# A minibinder for a Flavobacteriaceae antitoxin domain protein

The starting design is a helical minibinder of 86 residues, and the modelling cannot settle how it sits on its target. That target is the antitoxin Xre/MbcA/ParS-like toxin-binding domain-containing protein from Flavobacteriaceae, possibly a single domain of it.

Target sequence: MRKFTLSRKYFYLKYLAMTMTALMDNIPVTANPAWVIGYLNDGGFDTQHVNALKKISGANNNVLSEILGVTPKTFNAYSKDISKLKIDTKEHIILLLSLMKKGSEVFNDQEEFNEWLNSPNVFLDNKRPMEFLNTISGIKFIDSRLVAMEYGDNV

Starting binder: LMREFMMSLVDLVEENEDNEEIAEGLPQILEKEINGDEDAAMEIIEQELELNEKAGGSSSKRKMSPAAVRVLQSLLRGLRRRKARQ

A model of the two together, with the target as the first chain:
């Protein structure tokens, strides 16, 4: 009987998919500093947060490494061993994931939000919103723009 | 959200685990999605949809359910939108 058509490799892939999904479900749309501190102190950060950021954003590793202020080689290592990540880099990734969730809710479509992030915006001096994500203040600024858009403002 | 894509693929694989031809192709889509190889995922999805359309002859033995086809079509549309932005 060929009941083993689903391999051990498939079950590892399923585990990875379920873990990433569960981690994203735990990240709030509005992550305040106390929540982030508690989450990181409880050891909640996992390599799957890095993989989730890659997948959700659709950004290549060069863009993501620039946002996080590291080399592409260093960024690629994060998917394998999170012991190399500083706590502020972990915080940065969590806040980006939280912003991605908020943007998806505001636009009702993750890919539409990703498109907005990557499009020159006249209200941002023709910069792309993605260019502001390299600092915590920039992430908060983009979050405030998303809030304004919920109220119908052109910002 | 990515959650819907990943869990839809997992459900689809497990719904078809006794269908040898379908059970081989679907985990490969999941693998490519997890690894971020979107071009390969698109190719495999396109192949699975094409094979499903050709399975409609008098000798047809293996067809995906309409729900499974809709999941794959939805994933393909999302991947094409992302590629067009690049």
């Amino acid at each position: 009987m060929r009941k083993f058509t689903l391999s051990r490799k498939y079950f590892y892939l399923k585990y990875l998919a379920m873990t990433m999904t569960a981690l994203m479900d735990n990240i709030p749309v509005t992550a305040n500093p106390a929540w982030v501190i508690g989450y990181l102190n409880d050891g909640g950060f996992d390599t799957q947060h890095v993989n989730a950021l890659k997948k959700i954003s659709g950004a290549n590793n060069n863009v993501l490494s620039e946002i996080l202020g590291v080399t592409p080689k260093t960024f690629n290592a994060y998917s394998k061993d999170i012991s190399k990540l500083k706590i502020d880099t972990k915080e940065h990734i969590i806040l980006l994931l939280s912003l991605m969730k908020k943007g998806s809710e505001v636009f009702n479509d993750q890919e539409e939000f990703n498109e907005w992030l990557n499009s020159p915006n006249v209200f941002l001096d023709n910069k792309r919103p993605m260019e502001f994500l390299n600092t915590i203040s920039g992430i908060k600024f983009i979050d405030s723009r998303l809030v304004a858009m919920e109220y119908g403002d052109n910002v | 959200l990515m959650r819907e894509f990943m869990m839809s693929l997992v459900d689809l694989v497990e719904e078809n685990e006794d269908n040898e031809e379908i059970a081989e192709g679907l985990p490969q889509i999941l693998e490519k999605e997890i690894n971020g190889d979107e071009d390969a995922a698109m190719e495999i999805i396109e192949q699975e949809l094409e094979l499903n359309e050709k399975a409609g002859g008098s000798s047809s033995k293996r067809k995906m359910s309409p729900a499974a086809v809709r999941v794959l079509q939805s994933l393909l549309r999302g991947l094409r939108r992302r590629k067009a932005r690049q």

All structures and binding effects here are computational predictions, not experimental measurements. Each trial mutates the reference, meaning the best design so far. Target residues are labelled as such, and all others belong to the binder.

## Helices 1, 2 and 4

Trial 1 changes Glu33 to Leu in helix 2, where the unsettled pose leaves its partners unknown. With leucine in the sequence, predicted affinity is lower. The binder still has no reliable placement, so contacts cannot explain why.

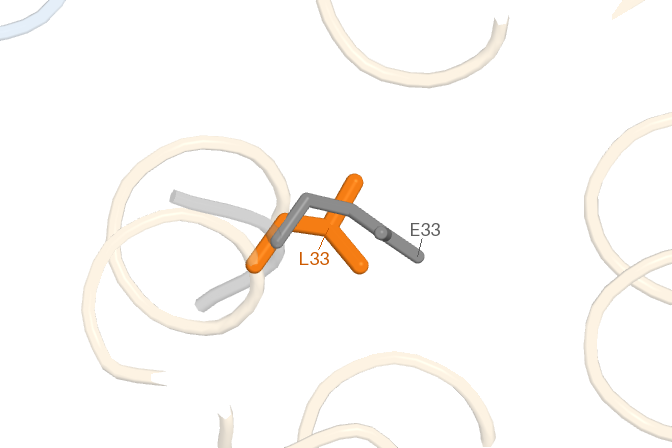
Glu33 to Leu, with the old binder laid onto the new pose, old side chain gray and new orange; target residues, blue in close-ups, are too distant to appear. The close-ups each come from a single predicted structure, whose polar contacts are dashed; some don't hold up in repeat predictions, and the text doesn't count them.

Trial 2 changes Glu14 to Gln, removing a charge with no known partner from helix 1. Predicted binding trails that of the reference. The pose stays uncertain, as does the cause.

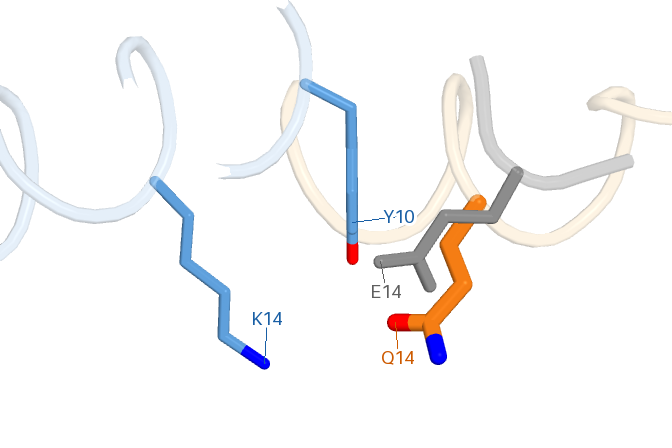
Glu14 to Gln near target Tyr10 and Lys14, with the old binder laid onto the new pose.

Trial 3 changes Met6 to Phe in helix 1 and Arg81 to Asp in helix 4, again without established contacts. The modelled grip loosens. No dependable pose emerges, and neither mutation can be blamed alone.

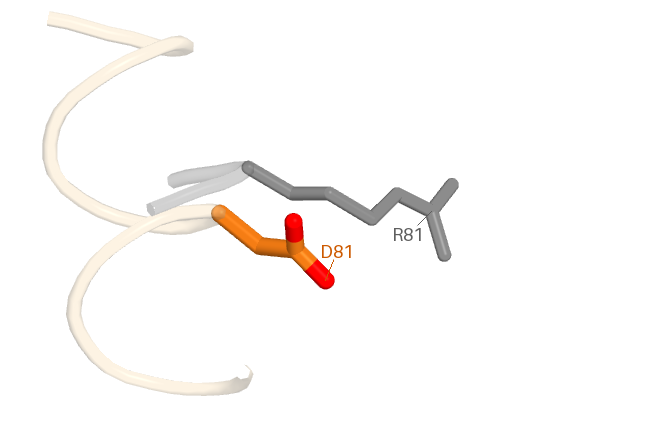
Arg81 to Asp, with the old binder laid onto the new pose and no target residue near enough to draw.

Trial 4 changes Leu30 to Lys, putting a charge at a hydrophobic position in the still unplaced helix 2. Affinity is expected to fall. There is no trustworthy structure to interpret, and the starting design remains the reference.

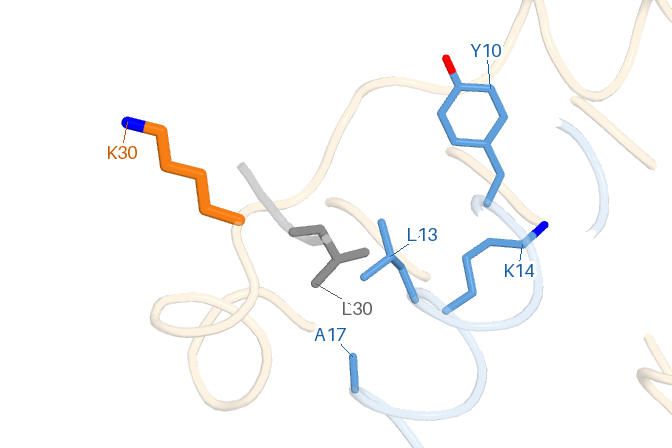
Leu30 to Lys, with target Tyr10, Leu13, Lys14 and Ala17.

Trial 5 changes Pro27 to Ile, another helix 2 position with undefined partners. Predicted binding far surpasses that of the reference, and the mutation is kept. The binder now takes a definite position, with Ile27 against target Tyr10. Proline lacks the amide hydrogen that helical hydrogen bonding needs, so isoleucine probably steadies the helix while offering the aromatic ring a nonpolar surface.

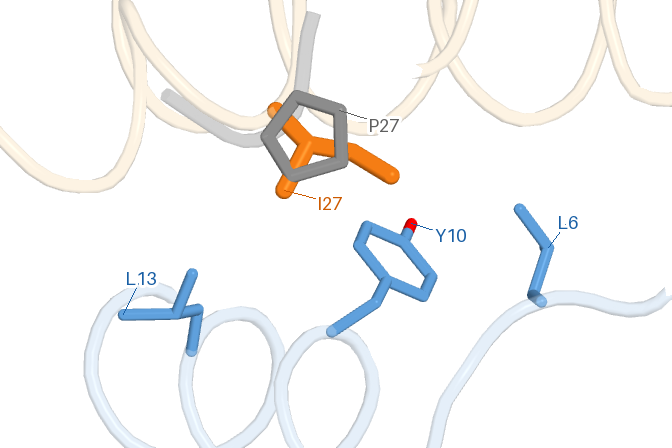
Pro27 to Ile, with target Leu6, Tyr10 and Leu13.

## Helix 1 along the target helix

Trial 6 changes Arg3 to Leu. The arginine lies against target Thr21 and Met24 and forms a salt bridge with target Asp25, but sits near the like charge of target Lys101. The modelled grip tightens, and this variant becomes the reference. Leu3 nestles among target Met20, Met24 and Ile56, while Met2 leaves target Lys55. Hydrophobic packing and relief from repulsion apparently outweigh the lost salt bridge.

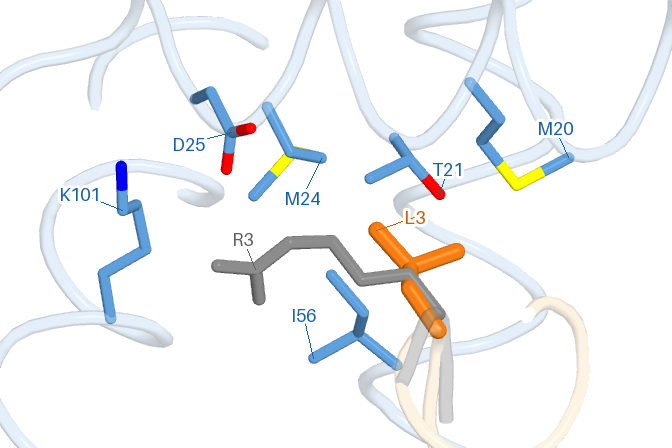
Arg3 to Leu, with target Met20, Met24, Asp25, Ile56 and Lys101.

Trial 7 changes Val10 to Met, where valine rests on target Lys14. Once methionine is in place, computed affinity is lower. Met10 touches target Lys14 and Ala17 and makes a backbone hydrogen bond to target Tyr10. Despite gains elsewhere, Met7 loses target Ala17 and Met18, and Leu30 loses target Leu13, suggesting that the longer side chain displaces its neighbours.

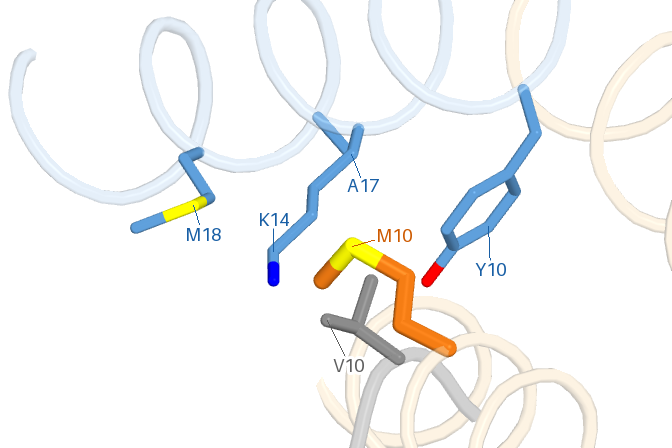
Val10 to Met, with target Tyr10, Lys14, Ala17 and Met18.

## The charged face of helix 4

Trial 8 changes Arg82 to Met. Although near the positive charge of target Lys55, the arginine hydrogen-bonds to the backbone of target Lys55 and Ile56, touches target Gly58 and forms a salt bridge with target Glu111. Predicted binding falls behind the reference. Met82 retains only packing against target Glu111, probably because it has neither the charge nor the hydrogen-bond donors this site uses.

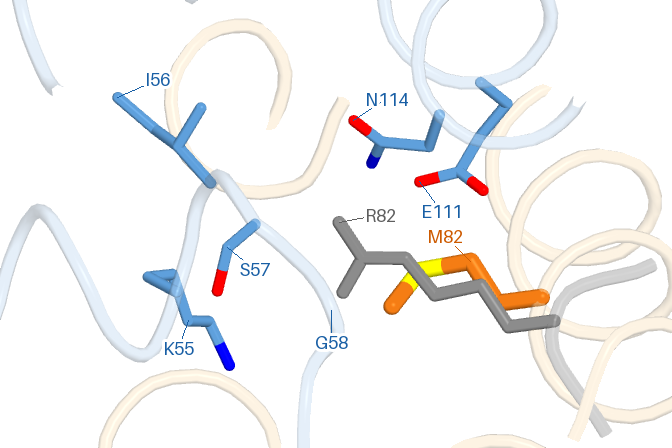
Arg82 to Met, with target Lys55, Ile56, Gly58 and Glu111.

## The amino-terminal end of helix 1

Trial 9 changes Leu3 to Tyr and Met7 to Leu. Leu3 contacts target Met20, Met24 and Ile56, while Met7 covers target Ala17, Met18 and Thr21. The modelled grip stays about as it was, and the reference stands. Tyr3 trades target Met20 for target Thr21 and Lys55, Leu7 keeps the methionine's partners, and Leu1 and Met2 reach target Ile56 and Gln110, respectively. The surface seems to accept either largely nonpolar pair, though opposing effects could cancel.

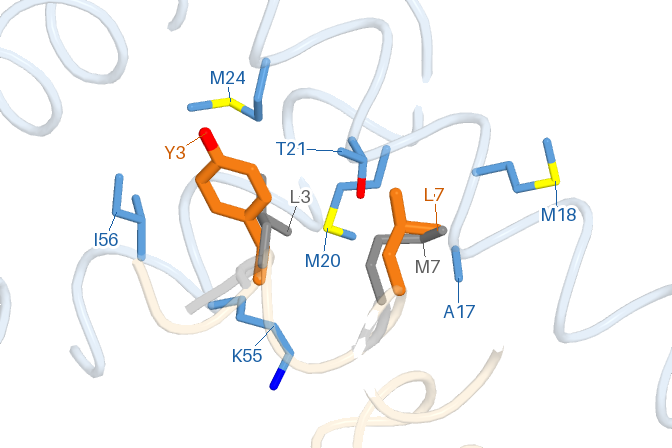
Leu3 to Tyr and Met7 to Leu, with target Ala17, Met18, Met20, Thr21, Met24, Lys55 and Ile56.

Trial 10 changes Leu1 to Ser and Met6 to Phe. Leu1, just ahead of the helix, only grazes target Gln110, and Met6 lies on target Ala17 and Met20. With both mutations, predicted affinity is higher, and both carry forward. Ser1 settles against target Gln110, and Phe6 adds target Lys55 to its position's partners. Among other shifts, Glu24 meets target Phe4, and Glu38 gains a salt bridge to target Lys55 as Glu33 loses a backbone hydrogen bond there. The ring may fill this surface better, but its effect cannot be separated from the serine's.

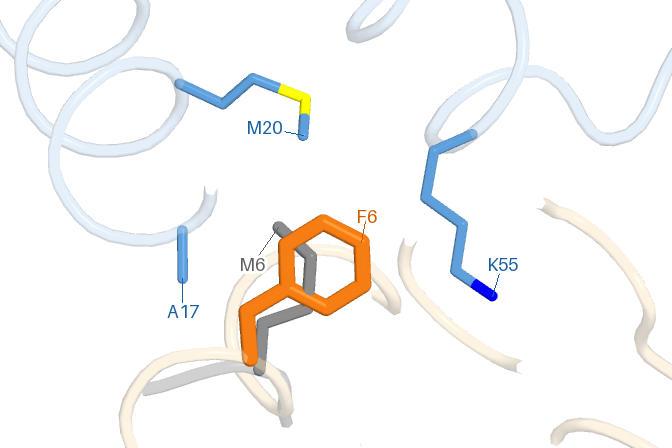
Met6 to Phe, with target Ala17, Met20 and Lys55.

Trial 11 changes Met7 to Tyr, over target Ala17, Met18 and Thr21. Computed binding trails that of the reference. Tyr7 gains a hydrogen bond to target Asp25 but leaves target Ala17, and Glu31 stops packing against target Lys9. A rigid ring likely fits here less well than an aliphatic chain.

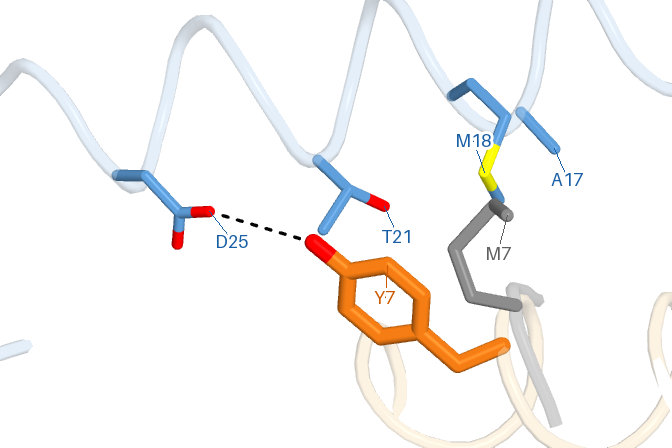
Met7 to Tyr, with target Ala17, Met18, Thr21 and Asp25.

## The contacts of helices 2 and 4

Trial 12 changes Glu33 to Leu and Gly78 to Val. Glu33 forms a salt bridge with target Lys55, while Gly78 has no lasting partner. The modelled grip tightens, and the pair joins the reference. Leu33 merely brushes target Lys55, and Val78 leans on target Glu111. Target Lys55 also loses its salt bridge with Glu38, but gains packing from Met2 and a backbone hydrogen bond with Ile34. Valine may supply surface that glycine lacks. Leu33 alone fares worse in trial 1, but that background differs too much to assign credit.

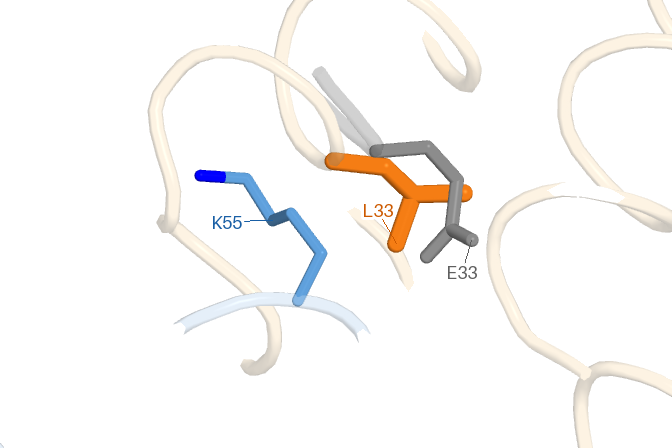
Glu33 to Leu, with target Lys55.

Trial 13 changes Glu24 to Ile and Arg85 to Lys. Glu24 touches target Phe4, while Arg85 forms salt bridges with target Glu111 and Glu115 and rests on target Asn118. Expected affinity is essentially unchanged, so neither is kept. Ile24 still meets target Phe4, and Lys85 only lies against target Glu115. A new salt bridge from Arg81 to target Asp109 may offset those lost.

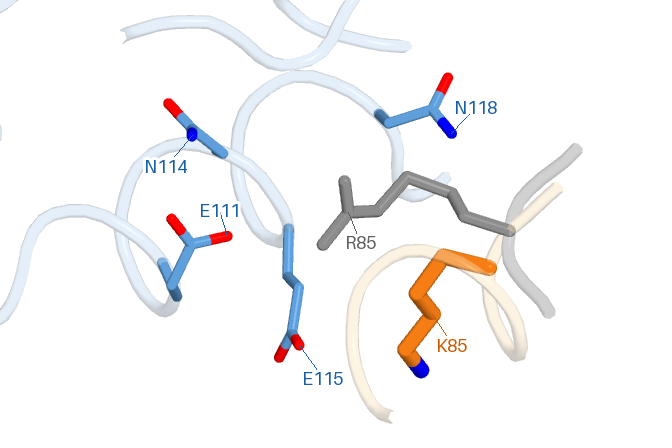
Arg85 to Lys, with target Glu111, Asn114, Glu115 and Asn118.

Trial 14 changes Leu30 to Tyr and Arg85 to Lys. Leu30 sits against target Leu13, and Arg85 pairs with target Glu111 and Glu115. Predicted binding falls far behind the reference. The binder can no longer be placed reliably. Since Lys85 is tolerated in trial 13, suspicion falls on the tyrosine as too bulky or polar, although it is not tested alone.

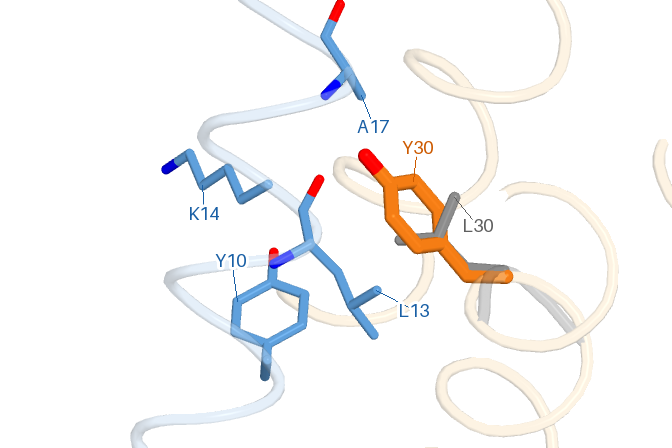
Leu30 to Tyr, laid onto the earlier design's pose, with target Tyr10, Leu13, Lys14 and Ala17.

## Around the loop between helices 1 and 2

Trial 15 changes Glu14 to Asp and Glu17 to Lys. Glu14 packs against and hydrogen-bonds to target Tyr10 and forms a salt bridge with target Lys14, while Glu17, in the loop, touches target Leu6. The modelled grip is much the same, and the reference stays. Asp14 keeps both polar interactions without the packing, and Lys17 still meets target Leu6, suggesting that this loop contact depends little on charge.

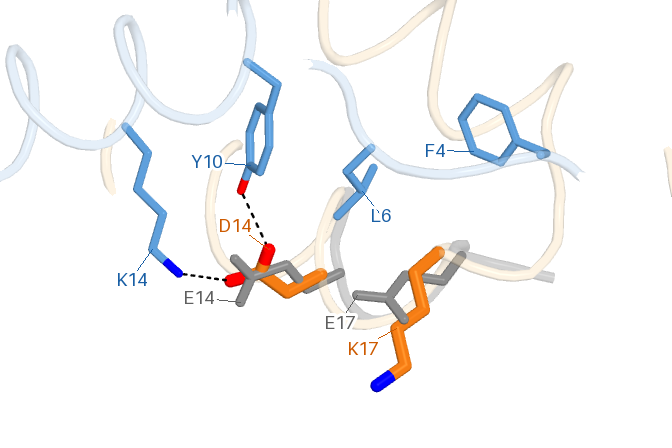
Glu14 to Asp and Glu17 to Lys, with target Phe4, Leu6, Tyr10 and Lys14.

Trial 16 changes Glu17 to His and, in helix 2, Glu20 to Asp. The glutamates contact target Leu6 and Phe4, respectively. Predicted affinity is about the same, and neither mutation is retained. His17 keeps target Leu6, but Asp20 and Ala23 both lose target Phe4, so those contacts probably contribute little.

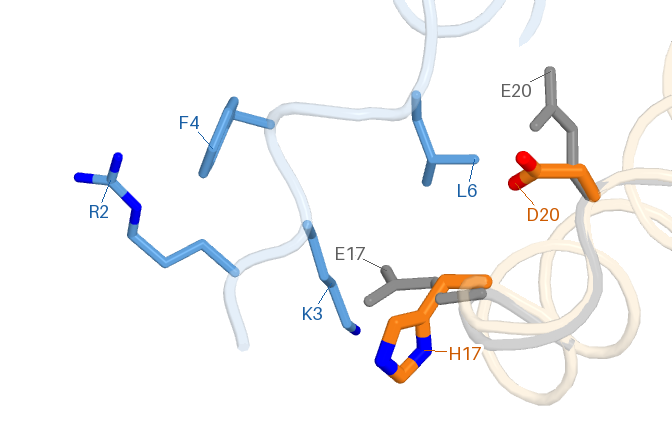
Glu17 to His and Glu20 to Asp, with target Arg2, Lys3, Phe4 and Leu6.

## The whole interface

The best design is the trial 12 variant, combining Leu1 to Ser, Arg3 to Leu, Met6 to Phe, Pro27 to Ile, Glu33 to Leu and Gly78 to Val. It is predicted to bind far better than the start, with a confidently modelled interface.

Final binder: SMLEFFMSLVDLVEENEDNEEIAEGLIQILEKLINGDEDAAMEIIEQELELNEKAGGSSSKRKMSPAAVRVLQSLLRVLRRRKARQ

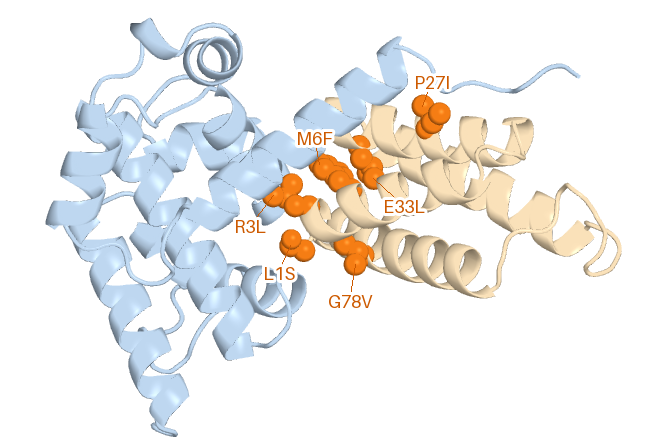
The final complex, target pale blue and binder pale orange, with side chains that differ from the start as orange spheres.

The predictions favor a hydrophobic binder face along the target helix that includes Tyr10 through Met24. In helix 2, that means isoleucine at 27 against target Tyr10 and leucine at 30 against target Leu13. In helix 1, it means a largely nonpolar residue at 3, an aliphatic chain at 7 and compact valine at 10. Ser1 with Phe6, and Leu33 with Val78, are supported only as pairs.

Around that face, the predictions favor an acidic residue at 14 for target Tyr10 and Lys14, and arginine at 82 to link target Glu111 with the backbone of target Lys55 and Ile56. Positions 17, 20, 24 and 85 appear more tolerant. The choices to avoid, by the same predictions, are proline at 27, arginine at 3, tyrosine at 7, methionine at 10 or 82, and lysine or probably tyrosine at 30.